Mutations in a minibinder against a cyclophilin-like protein

The target was a cyclophilin-like domain-containing protein from Fulvivirga.

Target sequence: MNTDMLTSQIKIIVGSQVFEATLYDNPTSLSLIEQMPFTVELEDYAGKEKIFHPIETLSKTGAPKGADPKVGDIMCYGPWGNIAIFYKNVGYASGLIPMGQMNDIDGFVKALASNSSATFKEDK

Starting binder sequence: QPSAREERALRAALAEIDREMREEGFDEYARWRMSQEARKVFRRTGSVDHVRSLFEKLYAALQ

Computed backbone of the complex, before any changes:
């Protein structure tokens, strides 16, 4: 079953390491892409998520009521406006807005242990 | 740093908020996020009123 979904490819750079992610074609993801490139500090959120706040508030237009994040998922938590990159499952939650997925979540989490700053940029 | 009195006020406010959230049917993730954010806000401000304002924002966002 192939369903072509319009997506954008991005790079997430931690020190010398480059990670790749795919962002969906929805208003929330597109509003983050419009702010790229940017550099933010990620913080660990209770052993399940790496989070940051975007420089500008993201669009919530057309967002679903909630989502069930899986490991590697990138989502916005609508109530606080932060972006979360999940490295543990948390179950279904209202207010989570799917934005995309990253490759190699384990490598990303390891990289952040040495350097919590990441640069987000579109692939050319 | 909060005083012992301020910590007691925070605990009372959080218990009341959690009770309200359970009554309103908020899921476990929302209650967990509220608790995490409230502690951060309280450490920064020392203010239970700011914690209540945070809950009002969460409530409105999840309606």
């Amino acid at each position: 079953m192939n369903t072509d979904m319009l997506t954008s490819q991005i790079k997430i750079i931690v020190g010398s390491q480059v990670f790749e992610a795919t962002l969906y074609d929805n208003p929330t993801s597109l509003s983050l892409i419009e702010q790229m490139p940017f550099t933010v500090e990620l913080e660990d959120y209770a052993g399940k998520e790496k989070i940051f706040h975007p420089i500008e508030t993201l669009s919530k237009t057309g967002a679903p009521k909630g989502a069930d994040p899986k490991v590697g998922d990138i989502m916005c938590y609508g109530p606080w406006g932060n972006i979360a990159i999940f490295y543990k499952n948390v179950g279904y939650a209202s207010g989570l807005i799917p934005m995309g997925q990253m490759n190699d979540i384990d490598g990303f989490v390891k990289a952040l242990a040495s350097n919590s700053s990441a640069t987000f940029k579109e692939d050319k | 740093q909060p005083s012992a009195r301020e910590e007691r006020a925070l605990r009372a406010a959080l218990a009341e908020i959690d009770r309200e959230m359970r009554e309103e049917g908020f899921d476990e993730y929302a209650r967990w996020r509220m608790s995490q954010e409230a502690r951060k806000v309280f450490r920064r401000t020392g203010s239970v009123d700011h914690v209540r304002s945070l809950f009002e924002k969460l409530y409105a966002a999840l309606q």

All structures and binding effects described here were predicted by a model, and none was measured in an experiment.

The first variant, A30→L in the binder's second helix, ranked far worse than the starting design. A30 had only grazed the target's Y77, and with leucine there the model found no reliable placement for the binder. The small methyl group may have occupied a gap too narrow for a branched side chain.

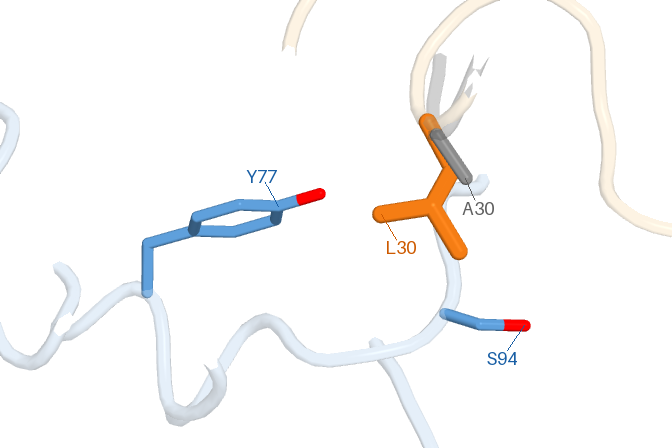
Binder mutation A30→L beside target Y77 and S94, with the old side chain gray, the new one orange and the target's residues blue. These views use one predicted model apiece and draw its polar contacts as dashes; the text follows the consensus of the predictions, so the two can differ.

Y29→R + L54→H made the starting design much less likely to bind, by the model. Binder Y29, in the second helix, had hydrogen-bonded to target E49 while resting against Y77, V90, A93 and L96. Binder L54, in the third helix, had leaned on target W80. No dependable complex emerged. Both mutations brought more polar groups to largely nonpolar surfaces, so either could have been responsible.

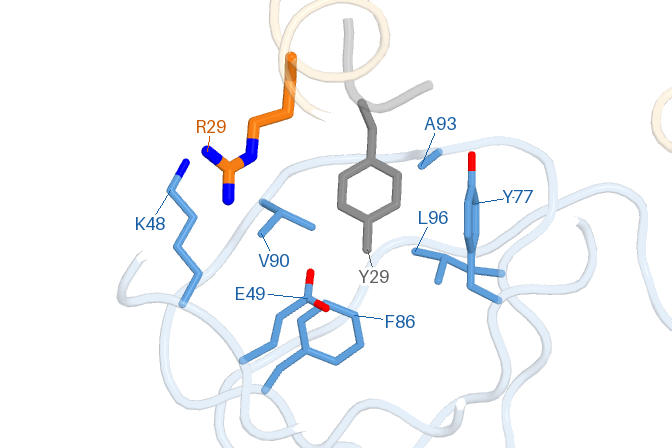
Binder Y29→R, overlaid on the earlier pose, with target K48, E49, Y77, F86, V90, A93 and L96.

Y29→R + E37→F was predicted to be severely damaging to the starting design. Besides removing the tyrosine ring, it replaced the second-helix glutamate that had hydrogen-bonded to target Y45 and lain against W80. Arginine could in principle have paired with the target's E49, but the model settled on no clear binding mode, and the effects of the two mutations could not be separated.

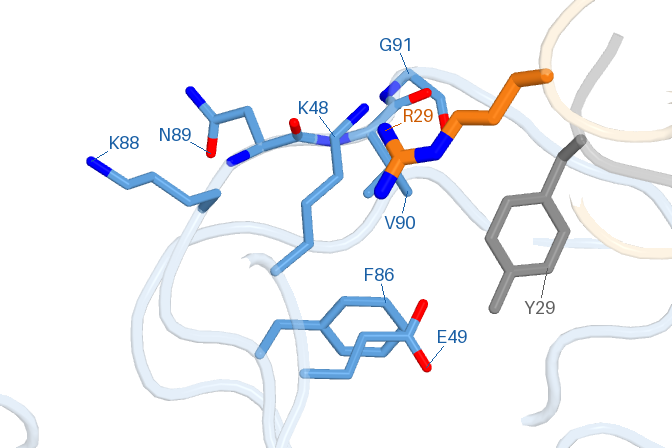
Binder Y29→R, overlaid on the earlier pose, among target residues including K48, E49, F86 and V90.

D27→M + Y29→F came out far behind the starting design in the prediction. D27, in a binder loop, had formed a hydrogen bond to the backbone of target S94, which methionine was poorly equipped to replace. Phenylalanine kept the ring at position 29 but lacked the hydroxyl for target E49. The binder's position became uncertain, suggesting that at least one of these polar links helped to orient it.

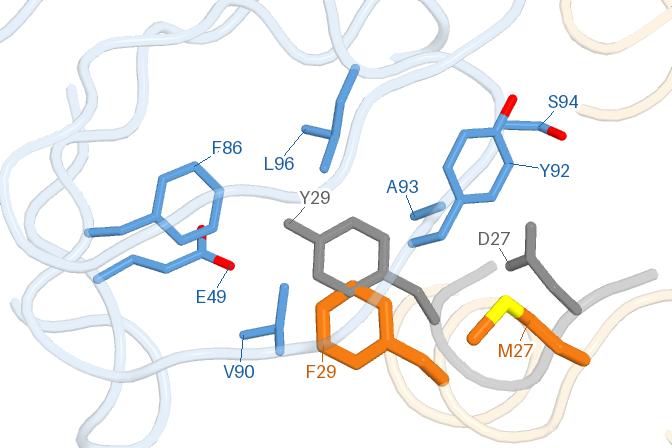
Binder D27→M + Y29→F, overlaid on the earlier pose, with target residues including E49, V90, A93, S94 and L96.

With E37→I + K57→Q, the binder ranked far worse than the starting design. Isoleucine could not reproduce the hydrogen bond from E37 to target Y45, and glutamine shortened the third-helix side chain that had lain along target W80. No trustworthy structure was obtained to show which mattered more.

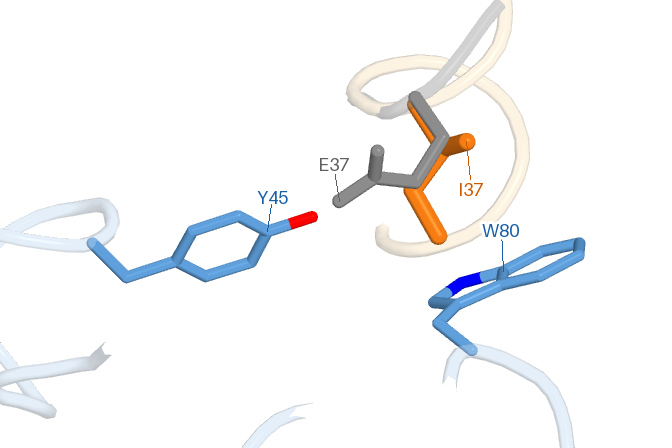
Binder E37→I, overlaid on the earlier pose, with target Y45 and W80.

K57→Y alone was predicted to be advantageous, and this variant became the best design so far. Where lysine had touched only the target's W80, tyrosine lay against both P79 and W80 and hydrogen-bonded to the P79 backbone. Aromatic rings fit well against proline and tryptophan, and the hydroxyl probably helped to fix the ring on this target loop. Elsewhere, binder D27 gained a contact with target A93, while the salt bridge between binder K40 and target E43 was lost.

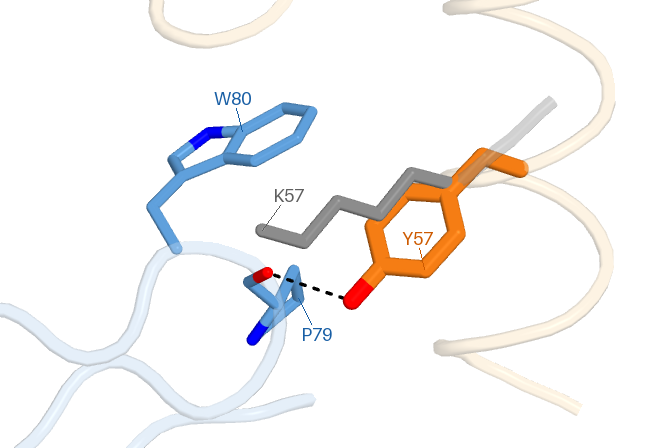
Binder K57→Y beside target P79 and W80.

Added to the Y57 design, R33→Q was predicted to be very harmful. Binder R33, in the second helix, had stretched across target Y45, Y77 and W80 and hydrogen-bonded to N82. With glutamine, the model could not place the binder with confidence. In this sequence, the shorter, neutral side chain apparently did not make up for arginine's reach or charge.

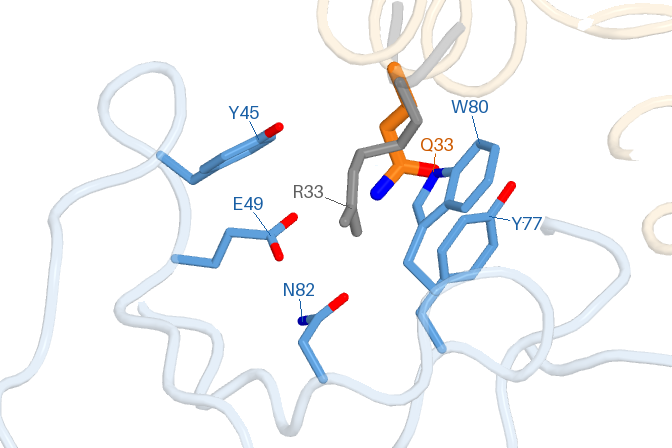
Binder R33→Q, overlaid on the earlier pose, with target Y45, E49, Y77, W80 and N82.

A61→G fell far behind the best design so far in the prediction. The methyl group of A61 had rested on target P79, and without it no well-defined complex was found. Glycine also makes a backbone more flexible, so the cost may have come from the missing contact, a looser end to the binder's third helix, or both.

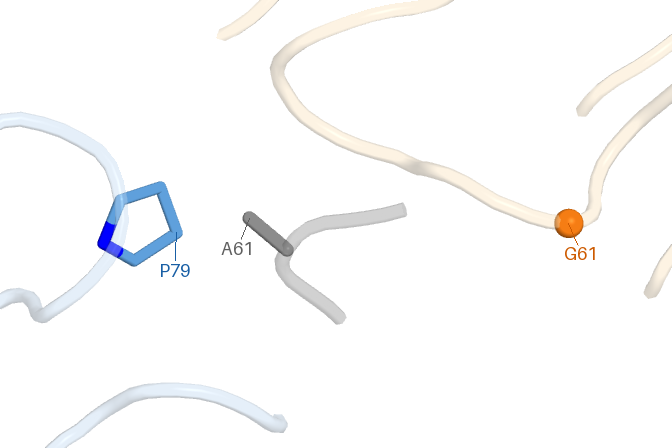
Binder A61→G, overlaid on the earlier pose, with target P79.

W32→Y was predicted to be tolerated, ranking about level with the best design so far, and was not kept. Tyrosine at this second-helix position met the same target residues as tryptophan, Y45 and A46, so the smaller ring seemed an adequate substitute. The hydrogen bond from binder E37 to target Y45 disappeared without an evident net cost.

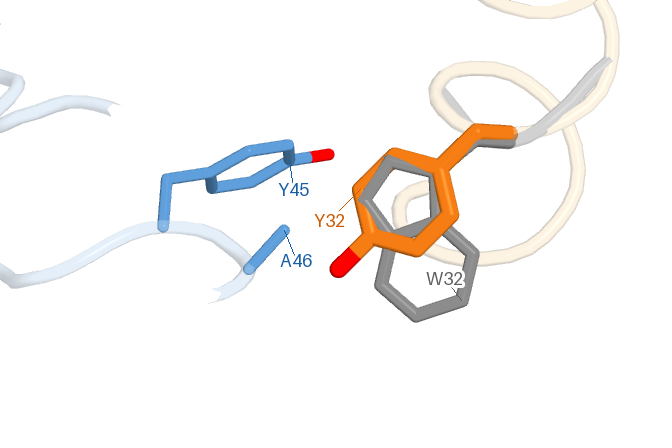
Binder W32→Y beside target Y45 and A46.

By the model, Y29→V left the binder much less likely to bind than the best design so far. Valine had no hydroxyl for target E49 and little of the reach with which tyrosine had spanned Y77, V90, A93 and L96. No convincing arrangement was predicted, which suggested that nonpolar character alone was not enough here.

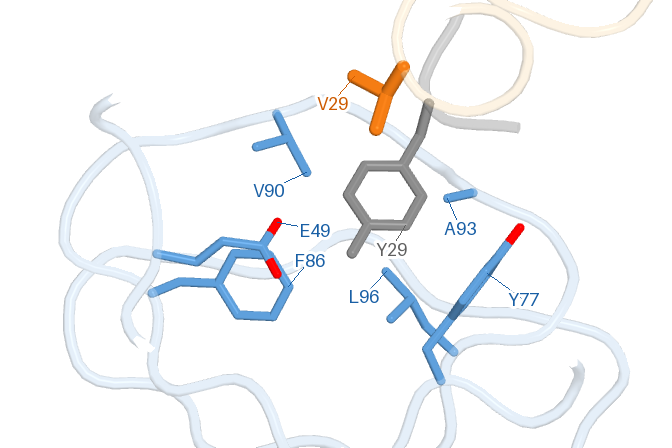
Binder Y29→V, overlaid on the earlier pose, with target E49, Y77, F86, V90, A93 and L96.

R33→E + L62→Y ranked far worse than the best design so far. The first mutation reversed the charge beside the target's Y45, Y77 and W80, whose ring faces would generally suit a cation better than an anion. The second enlarged a third-helix leucine that had fitted against target P79 and S94. Either charge or crowding could explain the result, but the modelled complex was too uncertain to tell.

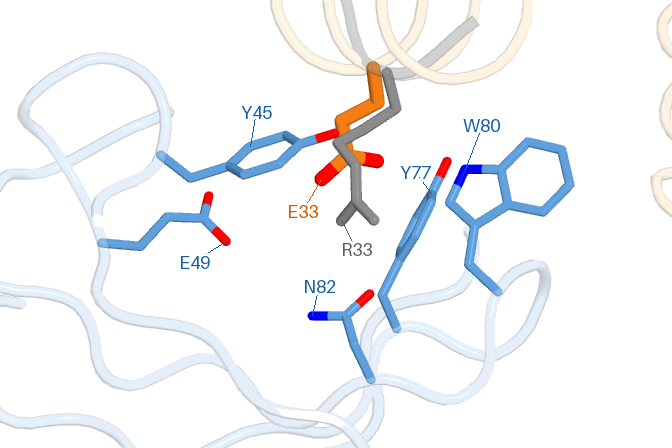
Binder R33→E, overlaid on the earlier pose, with target Y45, E49, Y77, W80 and N82.

P2→L + W32→T came out ahead in the prediction, and both mutations joined Y57 in the best design so far. Position 2, in a loop at the binder's beginning, had no lasting contact with the target before or after. Threonine only brushed target Y45, whereas tryptophan had covered Y45 and A46, and binder E37 lost its hydrogen bond to Y45. These thinner contacts did not explain the gain, although they indicated that a large ring at position 32 was dispensable.

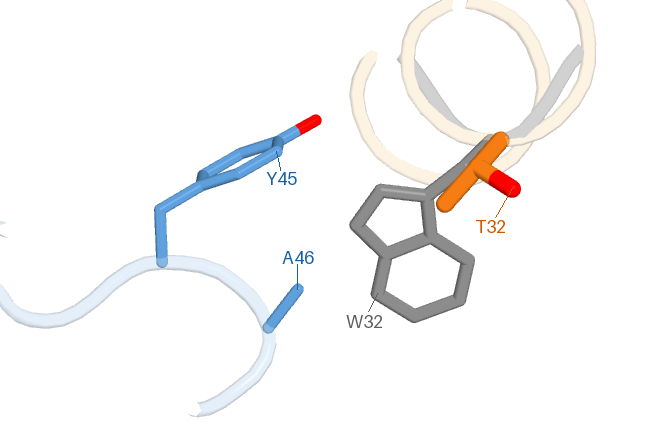
Binder W32→T beside target Y45 and A46.

Y57→A ranked worse than this new design, so tyrosine stayed. Alanine gave up the contacts with target P79 and W80 along with the hydrogen bond to the P79 backbone. Binder M34 came into contact with W80 but apparently did not compensate, which supported the inference that tyrosine's hold on this loop was useful.

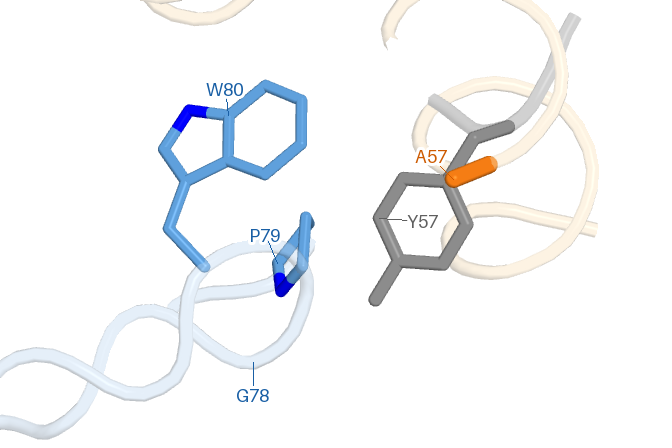
Binder Y57→A beside target G78, P79 and W80.

R33→Q, now made in the design carrying L2, T32 and Y57, was predicted to be helpful and was carried forward. Glutamine kept arginine's contacts with target Y45, Y77 and W80, and exchanged the hydrogen bond to N82 for bonds to Y45 and W80. Binder E37 also regained its bond to target Y45. An amide can both donate and accept hydrogen bonds, which plausibly suited the polar groups on these rings. The same mutation had been very harmful in the earlier prediction, and only P2→L + W32→T distinguished the two backgrounds. Removing the bulky neighbor at position 32 may have let glutamine settle differently, though no variant isolated that effect.

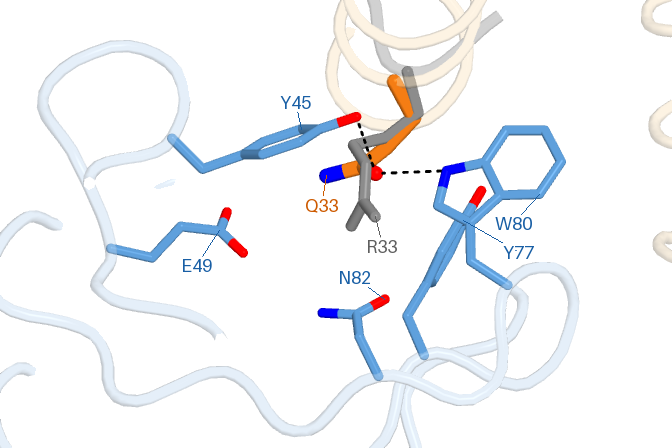
Binder R33→Q among target Y45, E49, Y77, W80 and N82.

E24→L + Q36→V made the binder more likely to bind, by the model, and the variant became the best design so far. Position 24, in the first helix, made no persistent target contact with either side chain. In the second helix, valine lay against target Y45 as glutamine had. A compact nonpolar group may have suited that ring better, but the contact partner was unchanged, and an effect of L24 within the binder was also possible.

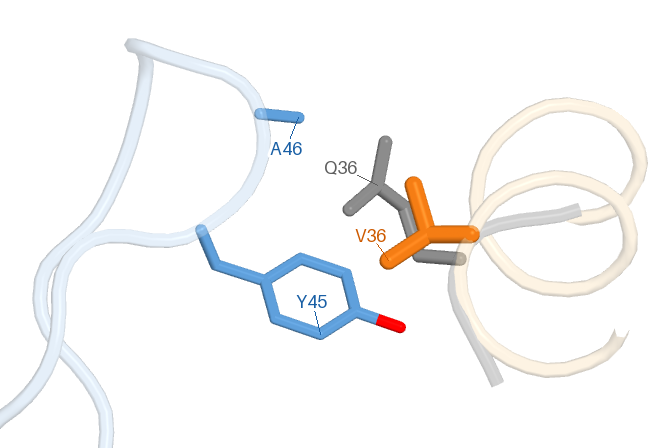
Binder Q36→V beside target Y45 and A46.

R11→E was predicted to be harmless, ranking about the same as the best design so far, and was not adopted. Neither side chain at this first-helix position engaged the target consistently, which probably explained why a charge reversal mattered so little.

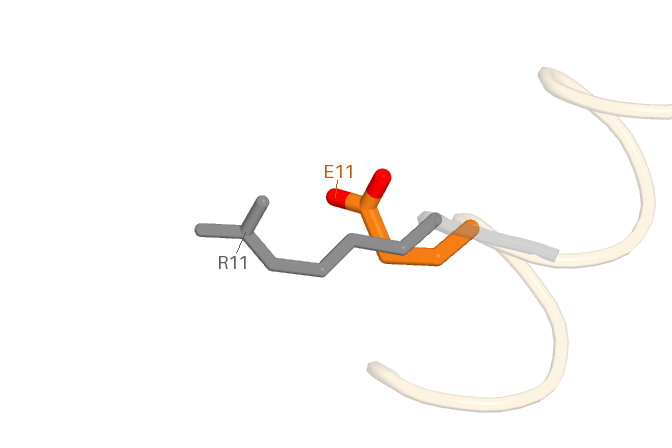
Binder R11→E, with no target residue near enough to be drawn.

The best design overall carried P2→L + E24→L + W32→T + R33→Q + Q36→V + K57→Y. It ranked far better than the starting design, and its interface was predicted with confidence.

Final binder sequence: QLSAREERALRAALAEIDREMRELGFDEYARTQMSVEARKVFRRTGSVDHVRSLFEYLYAALQ

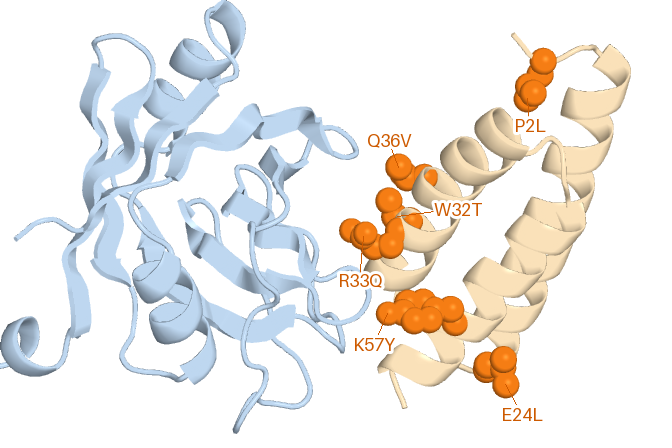
The whole final complex, with the target pale blue, the binder pale orange and the side chains that differ from the start as orange spheres.

Taken together, the predictions favored a binder that combined close packing with hydrogen bonds around the target's aromatic residues. Tyrosine was preferred at binder position 29, where it bonded to target E49 and finally lay against Y77, F86, V90, A93 and L96, with binder D27 holding the nearby backbone of target S94. A second tyrosine, at position 57, suited the target's P79 and W80 loop better than lysine or alanine, and the binder's nonpolar L54, L58, A61 and L62 completed that patch. Target Y45 and W80 were met by the polar binder residues Q33 and E37, with V36 also against Y45. Glutamine was favored over arginine at position 33 only once L2 and T32 were present.

The predictions argued against leucine at binder position 30, glycine at 61 and alanine at 57. Every variant that replaced Y29 ranked far worse, although only valine was tested alone. Nonpolar residues at 37 and glutamate at 33 were suspect on weaker evidence, since they appeared only in paired mutations. The model required neither a large aromatic side chain at position 32 nor the salt bridge from binder K40 to target E43.